Swaps in a minibinder against a bacterial inositol monophosphatase family protein

The binder covered a surface made mostly of beta strands, where hydrophobic side chains lay beside acidic and other polar ones. The target was a bacterial inositol monophosphatase family protein, possibly a single domain of it. All structures and binding effects here were computed, and none was measured experimentally.

Target sequence: MDIQKIINLVTYTQEFIKNREMAAHVKEKGLADYVTQVDIAVQNFLKKELFALAPDIQFLGEETGLQEMKAESFWILDPVNGTTNLMHDYQHSVVSLALCRQGEIVMGIVYDPFHEEVCLL

Starting binder sequence: SEDERLANLFRKFRDSARNIIFTMSPRPAEEAVESLLKIFRIIIRVLFPELSEEEREEILEAMEEAIEEIREERERLQ

Backbone model:
Amino acid sequence: MDIQKIINLVTYTQEFIKNREMAAHVKEKGLADYVTQVDIAVQNFLKKELFALAPDIQFLGEETGLQEMKAESFWILDPVNGTTNLMHDYQHSVVSLALCRQGEIVMGIVYDPFHEEVCLL
Amino acid sequence: SEDERLANLFRKFRDSARNIIFTMSPRPAEEAVESLLKIFRIIIRVLFPELSEEEREEILEAMEEAIEEIREERERLQ
Repeated sequence: MDIQKIINLVTYTQEFIKNREMAAHVKEKGLADYVTQVDIAVQNFLKKELFALAPDIQFLGEETGLQEMKAESFWILDPVNGTTNLMHDYQHSVVSLALCRQGEIVMGIVYDPFHEEVCLL
Repeated sequence: SEDERLANLFRKFRDSARNIIFTMSPRPAEEAVESLLKIFRIIIRVLFPELSEEEREEILEAMEEAIEEIREERERLQ
């Protein structure tokens, strides 16, 4: 598992989070709708790309609910926070991804697209 | 032992929260800590399914208290 590839995938999500069409979308449909669509896009993108890299690793997300799993390896994604209707708060959003293997967290990434900061856990 | 594994997991998440709070910009750090807590809640349920809901809530409260102590430490050092 190449961590640089994972970092590249996570940082690519800025393409959804900082989309140049944001102003138009917000004007037409509102900030909450935009944030919801970004969450979906980030989740779908990362699930697709991570499955391509490691098809044996399951994917858990807050949006999919809690599951009791016996899987030895799984991803956990917290996509962009979608609970606020304030643009100022949106600009502080982060993407969080973790990998659990054999009962241990072996990789964690928190990405801040607006400050372009990556924090490895 | 399972108690040791839980303690190690707790320390790993607490240390991660400290790193976030002391190294990231303050507002994104708040969002990152909230995200970390969501992930911690999921991990506890998956890895320690024998814990009761009450025991899980006690562990989560302990983590939130540890995070608050880290925030207070950062405020004192500024």

The 78-residue binder engaged this surface through two helices and their connecting loop. Each trial altered the incumbent, the best design so far. Swapped residues always belong to the binder, and the residues they touch to the target.

Trial 1. In helix 2, arginine 27 went to glutamate and proline 28 to serine. Both had touched target His92, the proline also Asp112 and His115. The modelled interface improved, and both swaps were kept. Glu27 made little contact, but Ser28 hydrogen-bonded to Asp112 and Glu117, and binder Ser25 also bonded to Glu117. These bonds plausibly helped, though neither swap was tested alone.

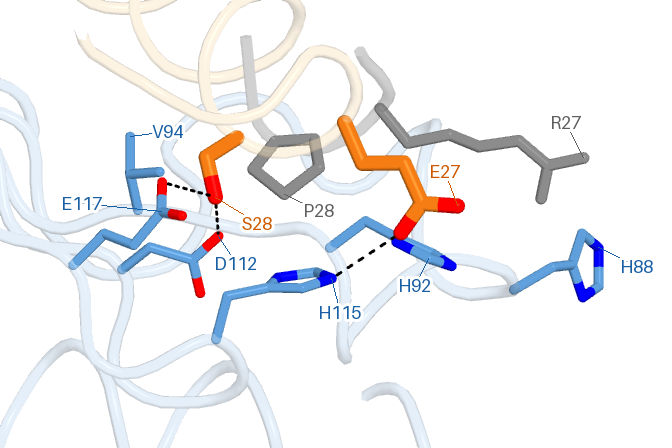
Arginine 27 to glutamate and proline 28 to serine near target His92, Asp112 and Glu117, with old side chains gray, new ones orange and target residues blue. Throughout, dashed lines are the polar contacts of just the one model drawn; the description keeps to bonds found in a majority of the models.

Trial 2. Alanine 32, resting on target Val110 from helix 2, went to isoleucine. Predicted affinity fell sharply. Ile32 still touched Val110, but binder Ser16 and Asn19 lost contacts with target residues 119 to 121, suggesting that the added bulk displaced helix 1.

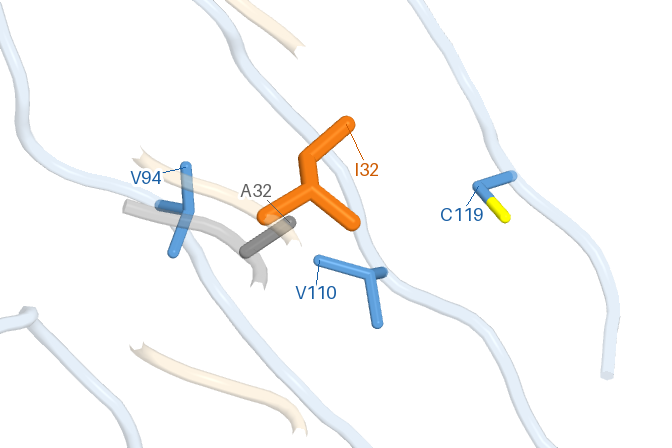
Alanine 32 to isoleucine beside target Val94, Val110 and Cys119.

Trial 3. Isoleucine 39 in helix 2, which lay against target Ile76, Asp78 and Ser96, went to histidine. The result was a predicted loss. His39 kept those neighbours, added Leu77 and hydrogen-bonded to Ser96, but perhaps one bond could not repay burying a polar ring.

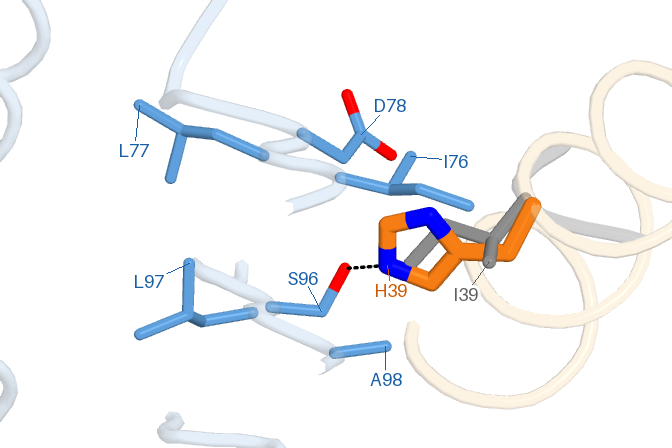
Isoleucine 39 to histidine among target Ile76, Leu77, Asp78 and Ser96.

Trial 4. Serine 25 in the loop went to proline, and arginine 45 in helix 2 to alanine. The serine had hydrogen-bonded to target Glu117, and the arginine had touched Leu66. Predicted affinity held about level, and the incumbent stayed. Pro25 traded those bonds for packing against His115 and Glu117, possibly an even exchange, while Ala45 had no lasting contact.

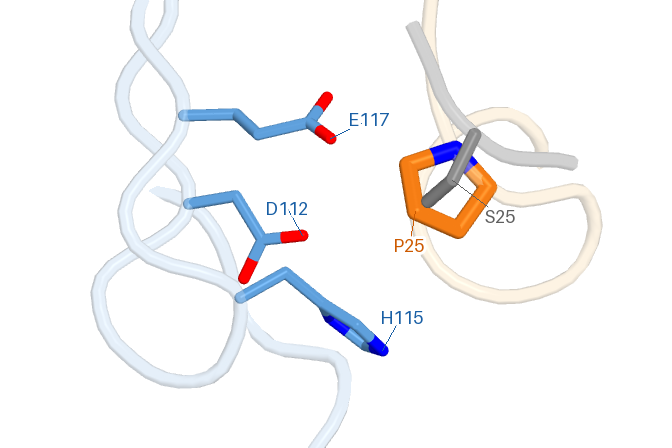
Serine 25 to proline near target His115 and Glu117.

Trial 5. Phenylalanine 13 in helix 1 went to tyrosine, and isoleucine 43 in helix 2 to leucine. Both had touched target Ile105, the isoleucine also Ile76. The modelled interface deteriorated. Those contacts survived and Leu43 added Phe74 and Cys100, so the contacts did not explain the result.

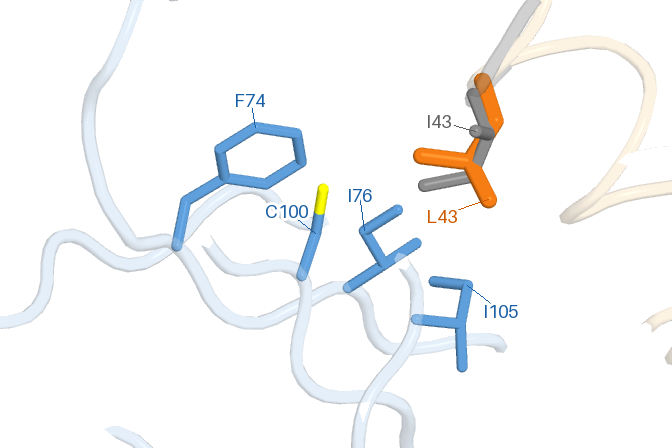
Isoleucine 43 to leucine among target Phe74, Ile76, Cys100 and Ile105.

Trial 6. Alanine 32, on target Val110, went to arginine, and proline 49, a loop residue without a steady partner, to glycine. A large predicted loss followed. Arg32 formed salt bridges with Asp112 and Glu117, while binder Ser28 lost its Glu117 bond and Gly49 stayed unengaged. The arginine probably crowded the site despite its complementary charge, although the glycine may have contributed.

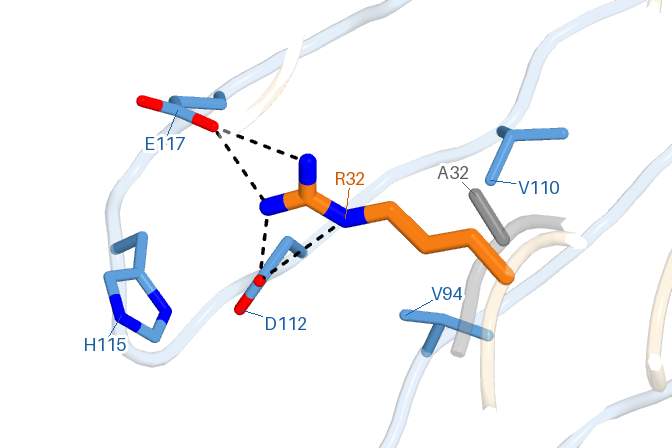
Alanine 32 to arginine near target Val110, Asp112 and Glu117.

Trial 7. Lysine 12 in helix 1 went to valine, and serine 35 in helix 2 to histidine. The lysine had touched target Ile105, and the serine had hydrogen-bonded to Asp78 and Ser96. Predicted affinity fell steeply. Both replacements kept those partners, but His35 also pressed on Val94, and binder Glu31 lost target His92. The ring may have been too large, though its effect was not isolated.

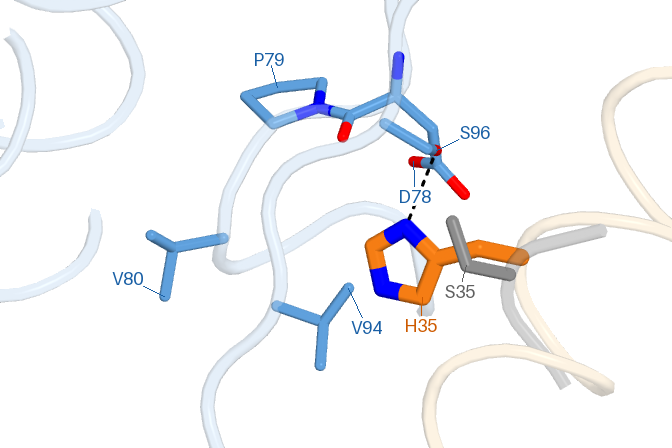
Serine 35 to histidine beside target Asp78, Val94 and Ser96.

Trial 8. Lysine 12, against target Ile105, went to leucine, and the unengaged proline 49 to histidine. The modelled interface was about as good as before, and neither swap was kept. Leu12 retained Ile105 and His49 found no partner, suggesting that the lysine's charge was dispensable.

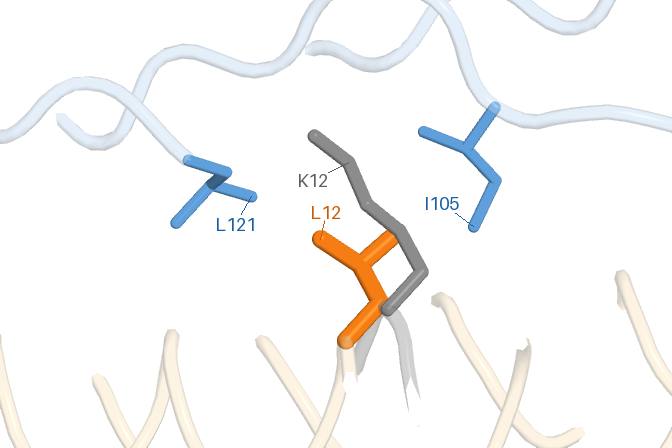
Lysine 12 to leucine near target Ile105 and Leu121.

Trial 9. Isoleucine 20 in helix 1, touching target Leu121, went to leucine, and glutamate 31 in helix 2, touching His92 and Val94, to isoleucine. This pair gave a predicted loss. Leu20 added Val110 and Cys119, and Ile31 added Asn81 and Ser93. However, binder Ser28 lost its bond to target Glu117, so the new packing may have disturbed the neighbouring fit.

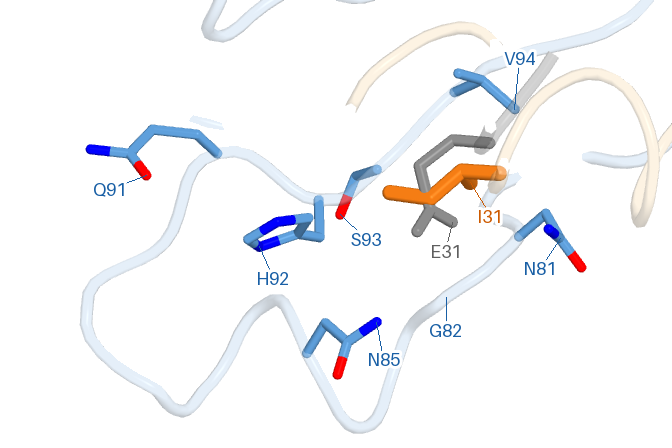
Glutamate 31 to isoleucine among target Asn81, His92, Ser93 and Val94.

Trial 10. Alanine 32, against target Val110, went to glycine. Predicted affinity rose, giving a new incumbent. Gly32 only grazed Val94 and Val110, but binder Ile20 now reached target Val110 and binder Lys38 met target Asp78. Glycine usually costs helix stability, but removing the methyl group probably let the helices settle closer to the sheet.

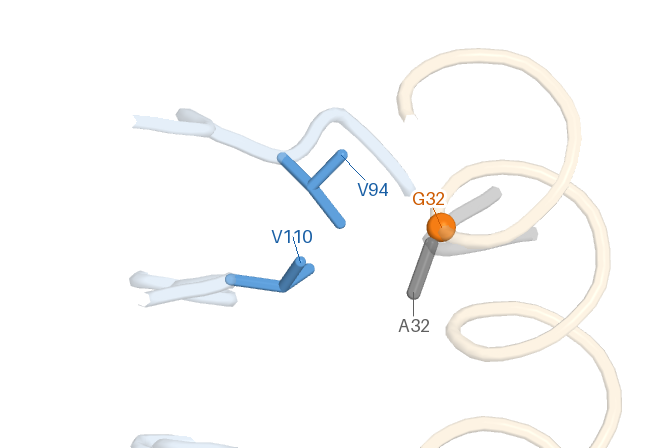
Alanine 32 to glycine beside target Val94 and Val110.

Trial 11. Glutamate 31, on target His92 and Val94, went to alanine, as did isoleucine 43, on Ile76 and Ile105. The pair brought a predicted gain and was carried forward. Ala31 kept Val94, and Ala43 scarcely reached its old partners. Binder Leu36 and Ile39 gained target Leu121 and Leu77 respectively, again suggesting closer seating, though either swap could have been responsible.

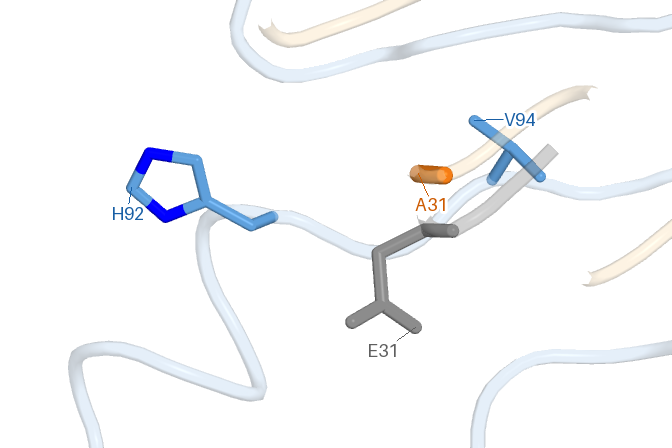
Glutamate 31 to alanine near target His92 and Val94.

Trial 12. In helix 2, lysine 38 went to serine and isoleucine 42 to lysine. They had touched target Asp78 and Ile76 respectively. Predicted affinity hardly moved, so the incumbent remained. Ser38 hydrogen-bonded to Asp78 and Lys42 to the Leu77 backbone, perhaps only offsetting the cost of shedding water.

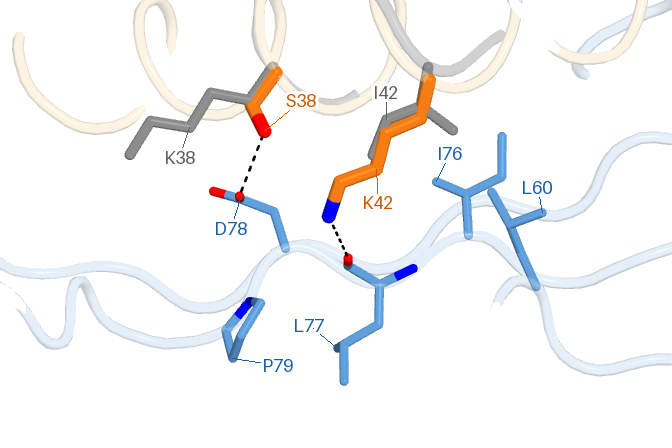
Lysine 38 to serine and isoleucine 42 to lysine near target Ile76, Leu77 and Asp78.

Trial 13. Lysine 12, which touched target Ile105 and by now bonded to the Leu121 backbone, went to arginine. There was no clear predicted change, and the swap was dropped. Arg12 bonded to the backbones of Ile105, Val106 and Leu121, but water may have competed for these bonds.

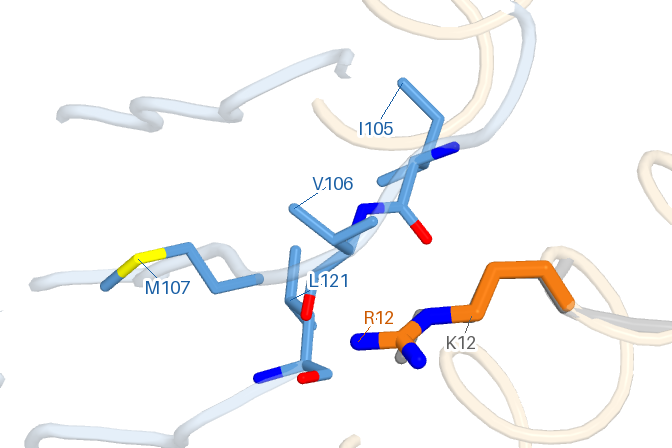
Lysine 12 to arginine beside target Ile105, Val106 and Leu121.

Trial 14. Serine 16 in helix 1, on target Leu121, went to methionine, and serine 35, bonded to Asp78 and Ser96, to tyrosine. The modelled interface deteriorated badly. Met16 added Ile105 and Met107, while Tyr35 exchanged the serine's bonds for one to the Asn81 backbone. As with histidine, bulk at 35 was a likely but unproven cause.

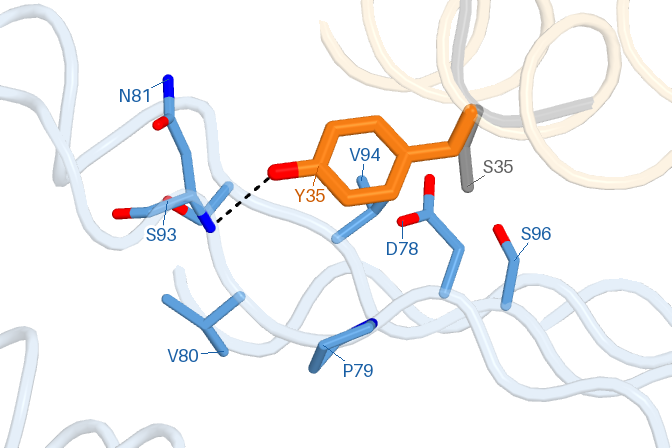
Serine 35 to tyrosine among target Asp78, Asn81, Val94 and Ser96.

Trial 15. Serine 28, bonded to target Asp112 and Glu117, went to arginine, and isoleucine 39, on Ile76, Leu77, Asp78 and Ser96, to methionine. The predicted loss was large. Arg28 formed a salt bridge with Asp112 but no bond to Glu117, and Met39 shifted from Leu77 and Asp78 toward Leu97 and Ala98. Either longer side chain could have spoiled the fit.

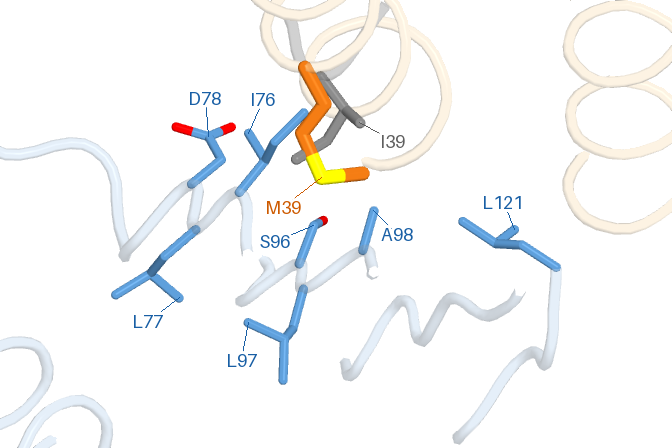
Isoleucine 39 to methionine near target Ile76, Ser96, Leu97 and Ala98.

Trial 16. Serine 28, the partner of target Asp112 and Glu117, went to aspartate, and lysine 38, on Asp78, to proline. Predicted affinity fell. Asp28 placed a negative charge beside both carboxylates, Pro38 nearly lost Asp78, and binder Ser35 lost its Asp78 bond. Charge repulsion and a proline-distorted helix were both plausible causes.

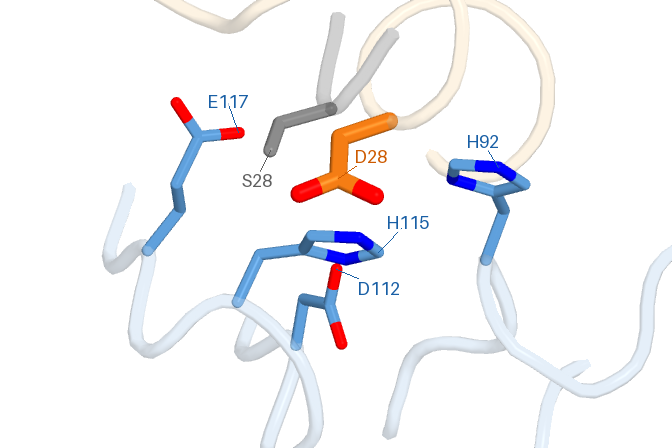
Serine 28 to aspartate beside target Asp112 and Glu117.

Trial 17. Serine 25, bonded to target Glu117, and isoleucine 39, on Ile76, Leu77, Asp78 and Ser96, each went to tyrosine. The modelled interface deteriorated markedly. Tyr25 reached His92 and His115 but held Glu117 only through its own backbone. Tyr39 bonded to the Asp78 and Ser96 backbones, yet binder Lys12, Ile20 and Met24 lost contacts, suggesting that one or both rings shifted the binder.

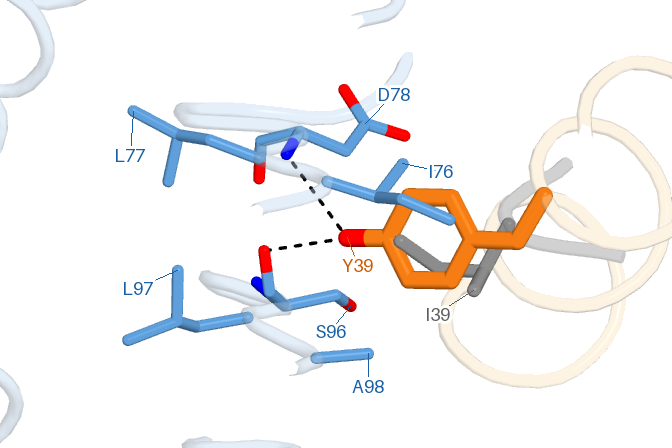
Isoleucine 39 to tyrosine among target Ile76, Asp78, Ser96 and Ala98.

Trial 18. Isoleucine 39, still on target Ile76, Leu77, Asp78 and Ser96, went to lysine. Predicted affinity fell far below the incumbent's. Lys39 hydrogen-bonded to Ser96 and reached Leu97 and Ala98, but made no salt bridge with Asp78, so it probably buried an unpaired charge.

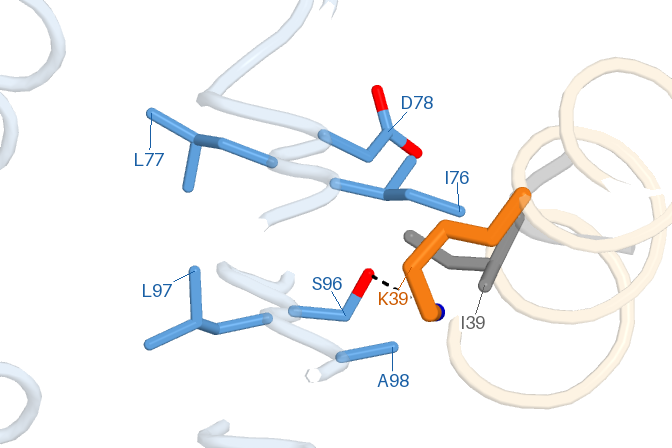
Isoleucine 39 to lysine near target Ile76, Asp78, Ser96 and Ala98.

Trial 19. Arginine 45, which by now had no persistent target contact, went to tyrosine. The modelled interface was essentially unchanged, and the incumbent stood. Tyr45 found no partner either, which probably explained the indifference.

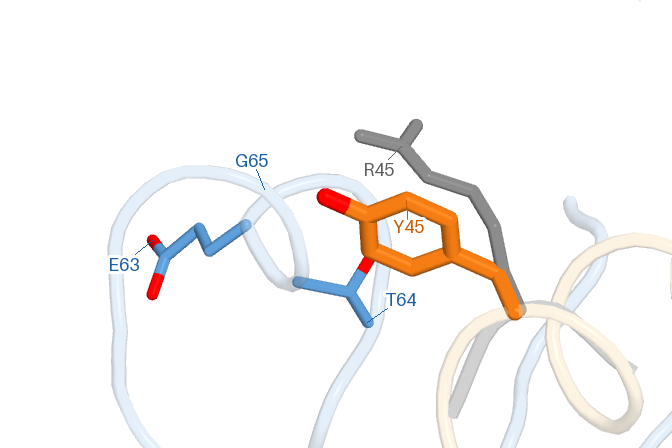
Arginine 45 to tyrosine, with target Glu63, Thr64 and Gly65.

The best design came from trial 11 and carried arginine 27 to glutamate, proline 28 to serine, glutamate 31 to alanine, alanine 32 to glycine and isoleucine 43 to alanine. It showed a large predicted gain over the start, with a confidently modelled interface.

Final binder sequence: SEDERLANLFRKFRDSARNIIFTMSPESAEAGVESLLKIFRIAIRVLFPELSEEEREEILEAMEEAIEEIREERERLQ

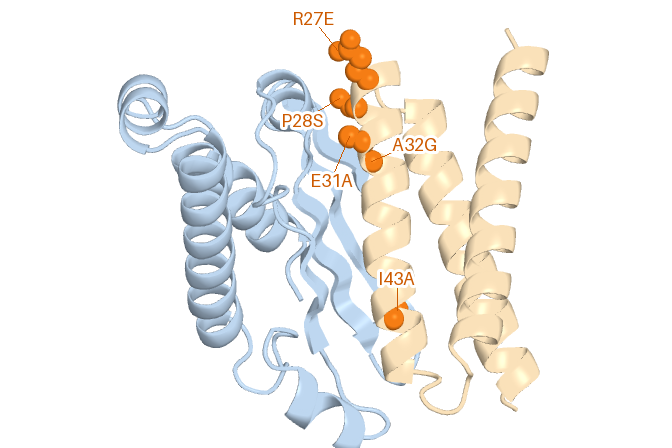
The final complex, with the target pale blue, the binder pale orange and side chains that differ from the start as orange spheres.

The predictions favored a helix 2 that faced the sheet with small side chains. Glycine at binder position 32 had the clearest support, while the alanines at 31 and 43 were supported only as a pair. Serines suited the acidic sites, with binder Ser25 and Ser28 at the target's Asp112 and Glu117 patch, and binder Ser35 at target Asp78 and Ser96.

Hydrophobic packing carried much of the remaining modelled interface. Binder Ile39, against target Ile76, was preferred to every replacement tried. Binder Ile20 and Met24 covered target Val110 and Cys119, and binder Val46 and Leu47 covered target Phe74, while binder positions 12 and 45 appeared tolerant. The predictions argued against bulk at 32 and polar or charged groups at 39 and, less directly, against rings at 35, charge at 28 and proline at 38. They favored a close overall fit over extra bonds from larger side chains.